Designing a minibinder for a Chloroflexota phospholipase C/D domain-containing protein

Target sequence: MPNLPAHINLAMQTADVLQHPNLEAHLGYYLLGSTSPDIRVITRQSRELYHFTDLDFQHVGTGVAGMFGAHPELRDTGGLDGPTRAFVAGYITHLLADETYIFHLFRPYFGNRDVFEDATTGRLLDRALQLDLDREVWQRVGGWLENVEFAPERVHVDFLELGSLSKWRDWVFEVVNRGFTWNRLRFMARRIAAGDEEHPVIELVDEFLDRIPESLERIYDVVPREKVDDFKTRAVDSLVNAVGEYLD

Starting binder: NKDMLLDLYFQREELTWMFDSIEKAVKSGKTSPEEIIRQIKEFIGMLRMFIKALDEFIESLLQ

Structure prediction before any mutation:
């Protein structure tokens, strides 16, 4: 699934297509909204609490439907103020981009045992592709976040506690401001290991990092670049349609 | 060395969130003992990885 810089970039591409006044007026809320389903990193709560579906969903859009089913007041844009409306629009972009990634990249390649016999290798290389997507846009995203405003108290979404959202804002700015490094893959690998210091992924990440750029090129030998480009196109099309419909 | 320090920073932040989650689970009285134990065991494993990363950082400074 895309990480914070890639999510922000897809959200910004969507906003550029739509040219919607509410997104322009409340850009910081929109961009932070595009990261906020991942707040579970801080809260340590289940994925379903923030993404409104598990990973075996049947259709792209399942999470958005789940969010509006659980919180129907968020569907009524006329009842929301500008910051909250823009935040929810960003939240929609994240849910759809995740599901598009899972459908078109994860399930066909990284989660496919005919492609990766060793499931741990597939999981690590999935994270490495996600990080390469972030690398492409990291500096640009940093530039956008530098100039936006986001006050957590202006966001009125029942399932997001103010204290958690304040910490999440600080984390997003800190991560982006520290810049890109391939060494971030170690952080992602440790989450795969989940406290098992003997987990095979620990050696795999060392080998991967030791052999960049060759190790990265091996991913694109298995997951063709045109399929990654197809994912990006499908994501933006889906996001534009859904956000445009949401905002009218 | 700067990349190692950044990695240590990320591990420290994650350990903090894990401990906060364990504390919240214990104080709530609504989380099963089995789930609390699972979280503590995960925390201990991540803490051991952090100690190992600190040892590696020391070695890098000695070179």
């Amino acid at each position: 699934m895309p990480n914070l810089p890639a999510h922000i970039n897809l959200a910004m591409q969507t906003a550029d297509v739509l040219q919607h006044p509410n997104l322009e007026a409340h850009l910081g809320y929109y961009l932070l909204g595009s990261t906020s389903p991942d707040i579970r990193v801080i809260t340590r709560q289940s994925r379903e609490l923030y993404h409104f579906t598990d990973l075996d969903f049947q259709h792209v859009g399942t999470g958005v439907a789940g969010m509006f089913g659980a919180h129907p007041e968020l569907r009524d844009t006329g009842g929301l103020d500008g910051p909250t409306r823009a935040f929810v629009a960003g939240y929609i972009t994240h849910l759809l981009a995740d599901e598009t990634y899972i459908f078109h990249l994860f399930r066909p390649y990284f989660g496919n045992r005919d492609v990766f016999e060793d499931a741990t290798t597939g999981r690590l290389l999935d994270r490495a592709l996600q990080l390469d997507l972030d690398r492409e846009v990291w500096q640009r995203v940093g530039g956008w976040l530098e100039n936006v405003e986001f006050a957590p108290e202006r966001v009125h979404v029942d399932f997001l506690e103010l204290g958690s959202l304040s910490k999440w804002r600080d984390w997003v700015f800190e991560v982006v401001n520290r810049g890109f490094t391939w060494n971030r893959l170690r952080f992602m690998a440790r989450r795969i290991a989940a406290g098992d210091e003997e987990h095979p992924v620990i050696e795999l990440v060392d080998e991967f990092l030791d052999r960049i750029p060759e190790s990265l090129e091996r991913i694109y030998d298995v997951v063709p670049r045109e399929k990654v480009d197809d994912f990006k196109t499908r994501a933006v099309d889906s996001l534009v349609n859904a956000v445009g419909e949401y905002l009218d | 060395n700067k990349d190692m320090l950044l990695d240590l920073y990320f591990q420290r932040e994650e350990l903090t969130w894990m401990f906060d989650s364990i504390e919240k689970a214990v104080k709530s009285g609504k989380t099963s003992p089995e789930e609390i134990i699972r979280q503590i065991k995960e925390f201990i494993g991540m803490l051991r990885m952090f100690i190992k990363a600190l040892d590696e950082f020391i070695e890098s400074l000695l070179q």

Every structure and binding outcome here comes from prediction rather than measurement.

Round 1. With L6F, E14A and D20Y, predicted binding falls far below that of the parent, the best design so far. No reliable complex emerges. In the parent's first helix, L6 rests on target R178, E14 forms salt bridges with target R44 and R191, and D20 only grazes the target. Losing those bridges is a plausible cause, though the changes cannot be separated.

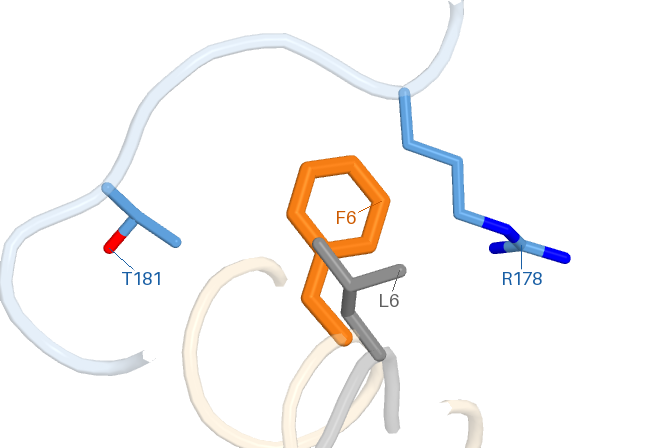
L6F near target R178 and T181, with the old side chain gray, the new one orange and target residues blue. Here and below, any dashes link polar atoms that lie close in one sampled model; the text follows the consensus of the predictions, so the two can differ.

Round 2. M4W, Y9K and R48Q are predicted to impair binding severely, leaving the binder's placement uncertain. M4 hardly meets the target, Y9 lies against target E174 and R178, and R48, on the second helix, touches target E197. Putting a positive charge near an arginine and removing one near a glutamate could both contribute.

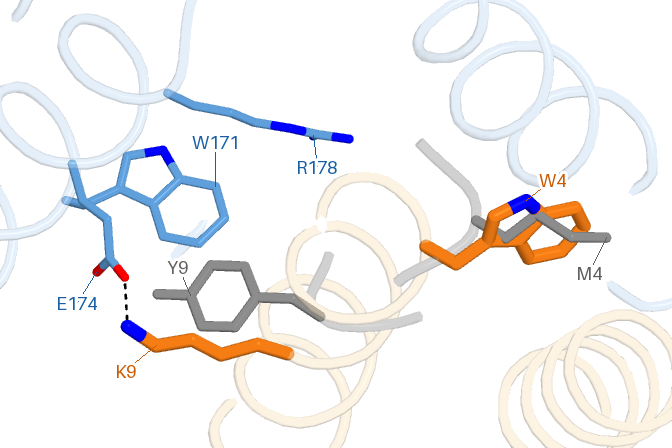
Y9K and M4W, with target W171, E174 and R178.

Round 3. Y9A with S21A scores below the parent. A21 keeps the serine's contact with target R44, but A9 loses target E174 and only brushes R178. The missing bulk at position 9 is the likelier cost, although binder F10 gains a contact with target R184.

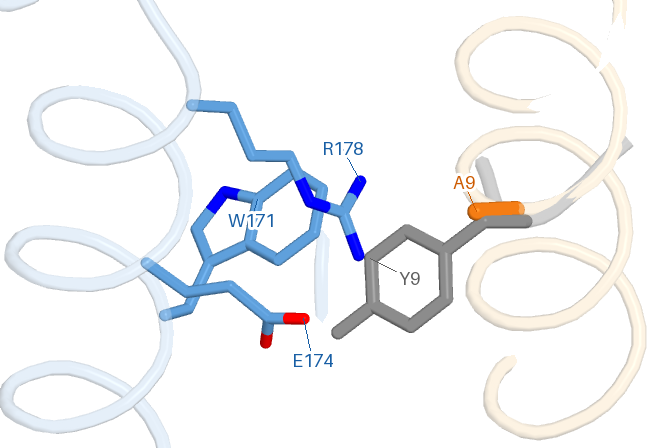
Y9A beside target W171, E174 and R178.

Round 4. Computed binding goes down sharply with E13R and W17R, and the model cannot place the binder with confidence. In the parent, E13 touches target W171, while W17 covers target V41, I42 and W171. Arginines probably suit this hydrophobic patch poorly, especially with the target's own arginines nearby.

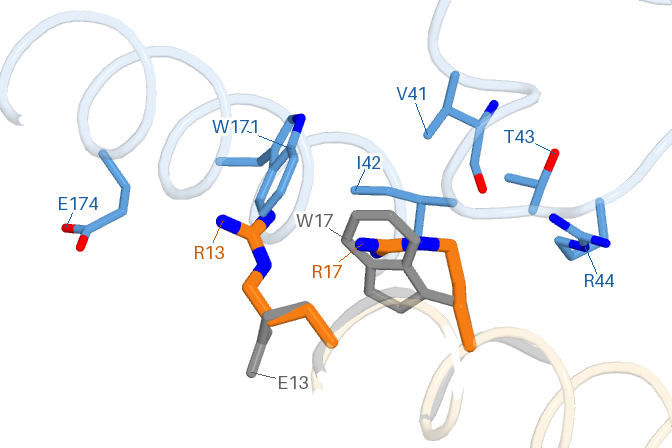
W17R and E13R laid onto the parent's pose, near target V41, I42, R44, W171 and E174.

Round 5. Q11M, W17N and K24E are predicted to diminish binding. M11 still touches target R190, and E24 gives up only a marginal contact with target E161. The small, polar N17 keeps target I42 but loses V41 and W171, making it the main suspect.

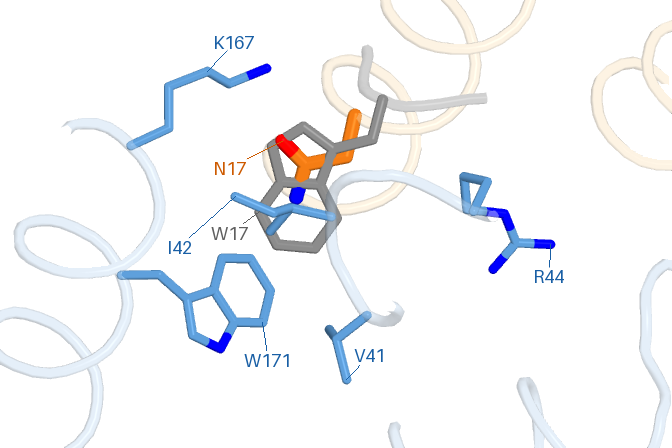
W17N with target V41, I42, R44, K167 and W171.

Round 6. F10Y is predicted to improve binding, and this design becomes the parent. The ring, on the first helix, stays against target W171 and F187 and now also reaches R184. Tyrosine seems to suit a site that is both aromatic and charged, preserving the packing while offering a hydroxyl to the arginine.

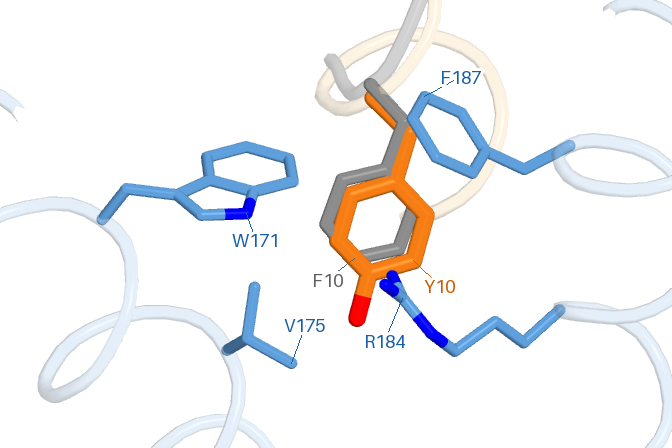
F10Y among target W171, V175, R184 and F187.

Round 7. L6I, E13D and E14D together score above the parent, and all are carried forward. I6 adds target T181 to the contact with R178. D13 replaces simple packing on target W171 with a hydrogen bond and gains a salt bridge to R178, while D14 retains the bridges to target R44 and R191. Binder Y10 now hydrogen-bonds to target R184 and touches R178. These gains appear to outweigh binder R12 approaching the like-charged R178 and binder M49 leaving target I202, but no single change can take the credit.

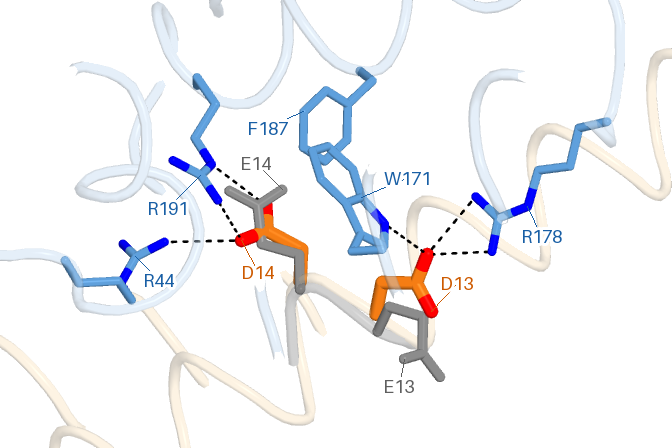
E14D and E13D with target R44, W171, R178, F187 and R191.

Round 8. Predicted binding is greatly reduced by Y9R and Q11Y, with no dependable model of the complex. Y9 only skims target R178 in this parent, and Q11 lies against target R190. As in round 2, a positive charge at position 9 may be repelled, although the bulkier Y11 could also be responsible.

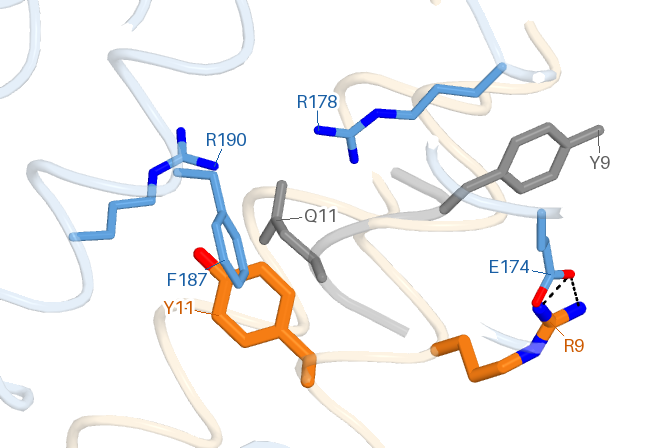
Q11Y and Y9R near target E174, R178, F187 and R190.

Round 9. I6W alone scores far below the parent. The tryptophan keeps target R178 but loses T181, and binder D13 ends up near the like-charged target E174. A large ring may fit badly here and shift the first helix, which would also be consistent with L6F in round 1.

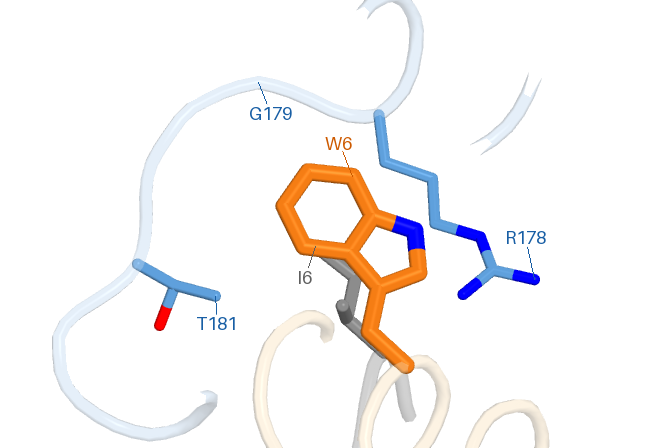
I6W beside target R178, G179 and T181.

Round 10. R48E is predicted to diminish binding steeply. In the parent, R48 forms a salt bridge with E197 in a target loop, and the change leaves two acids facing each other. Binder K52 picks up a bridge to E197, while binder D7 loses contact with target R186. Charge repulsion is the simplest explanation.

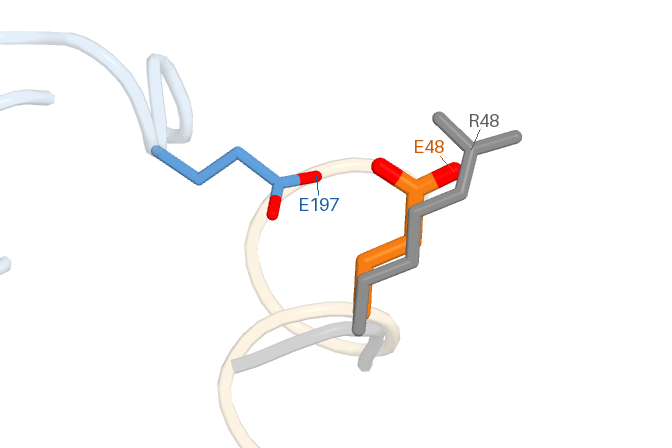
R48E opposite target E197.

Round 11. With Y10K, D13Q and E42A, computed binding goes down a long way, and no convincing complex forms. The changes remove Y10's ring from target W171, V175, R178, R184 and F187, along with D13's salt bridge to target R178 and E42's to target R44. Each also makes the binder more positive against an arginine-rich surface, so any could matter.

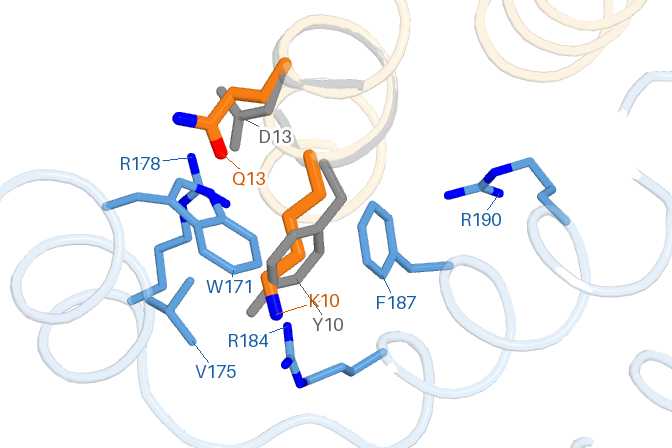
Y10K and D13Q laid onto the parent's pose, with target W171, V175, R178, R184, F187 and R190.

Round 12. Q11E, D20S and S21P are predicted to impair binding heavily, and the binding position is unresolved. In the parent, Q11 touches target R190, D20 grazes target K167 and S21 rests on target R44. Proline lacks the backbone NH that a helix needs, so P21 may distort the first helix and mask any benefit of an acid near R190.

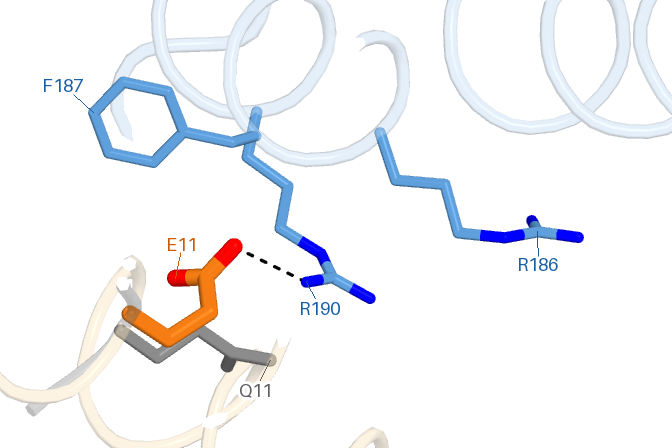
Q11E near target R186, F187 and R190.

Round 13. Predicted binding is essentially unchanged by D14E with M46H, and the parent stays. E14 makes the same bridges to target R44 and R191, suggesting that either acid serves. On the second helix, H46 keeps the methionine's contact with target R190 and hydrogen-bonds to the backbone of G195. Binder D20 also gains a salt bridge to target K167, but the additions bring no net advantage.

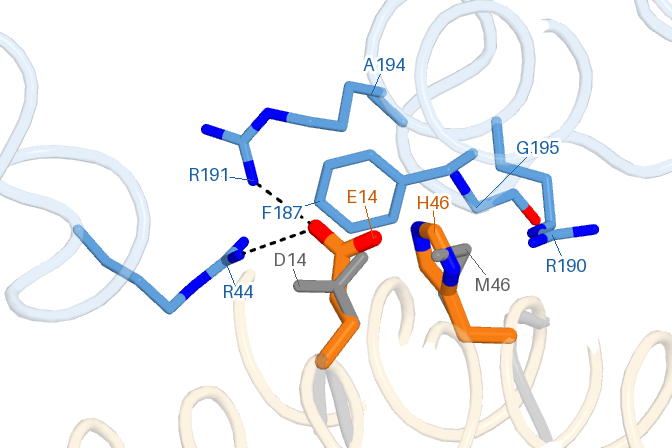
D14E and M46H with target R44, F187, R190, R191, A194 and G195.

Round 14. Y9L and M46N are predicted to boost binding, and both pass into the new parent. L9 touches target R178 as lightly as the tyrosine did. N46 trades the methionine's packing on target R190 and G195 for glancing contacts with these and A194. Binder W17 gains target R44, but the contacts do not clearly explain the improvement.

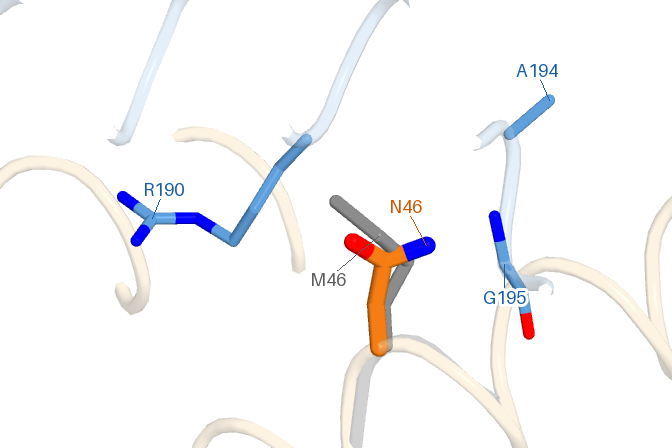
M46N beside target R190, A194 and G195.

Round 15. The combination of L9Y, Y10D and W17F scores below the parent. Y9 lies more firmly on target R178. D10 forms salt bridges with target R178 and R184 but loses W171 and V175, while F17 keeps target V41, I42 and W171 but no longer reaches R44 or F187. The new charge pairs apparently fail to make up for the lost aromatic packing.

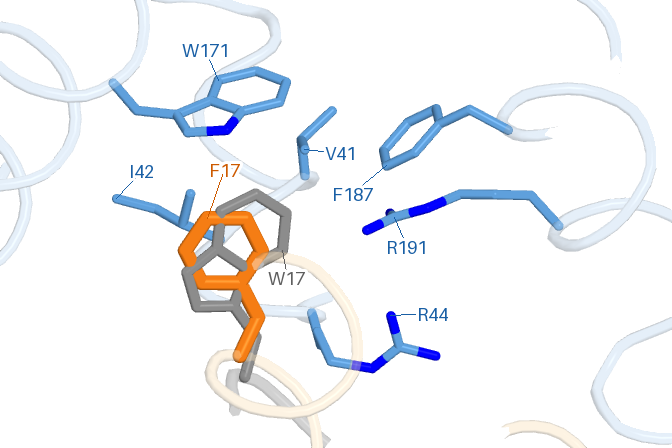
W17F with target V41, I42, R44, W171, F187 and R191.

The best design is that of round 14, carrying L6I, Y9L, F10Y, E13D, E14D and M46N. It scores far above the starting binder, and its interface is modelled with confidence.

Final binder: NKDMLIDLLYQRDDLTWMFDSIEKAVKSGKTSPEEIIRQIKEFIGNLRMFIKALDEFIESLLQ

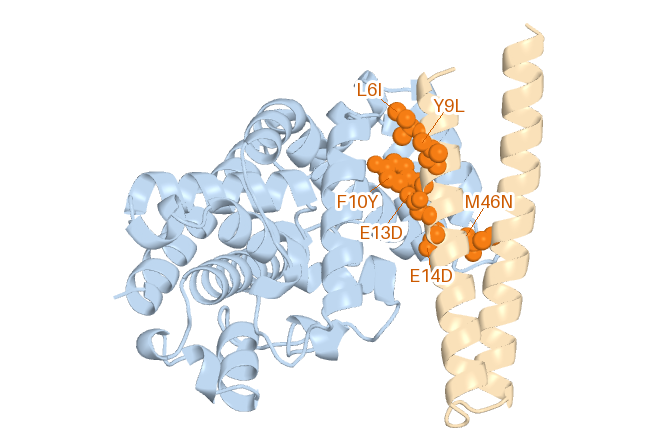
The final complex, with the target pale blue, the binder pale orange and side chains that differ from the start as orange spheres.

The predictions favor aromatic side chains flanked by acids on the binder's first helix. Tyrosine at 10 sits among target W171, V175, R184 and F187, and tryptophan at 17 covers target V41, I42 and W171. The acids meet target arginines: D7 pairs with R190, D13 with R178, and either acid at 14 with R44 and R191. On the second helix, binder E42 also pairs with R44, while target E197 calls for a positive partner at 48.

At the edges, the favored design has compact aliphatic residues at binder positions 6 and 9 and asparagine at 46, though these arrived in combinations. The clearest things to avoid are tryptophan at 6 and glutamate at 48, each tested alone. With less certainty, the predictions also disfavor positive residues at 9, 10, 13 and 17, smaller side chains at 10 and 17, removal of the acids, and proline within the first helix.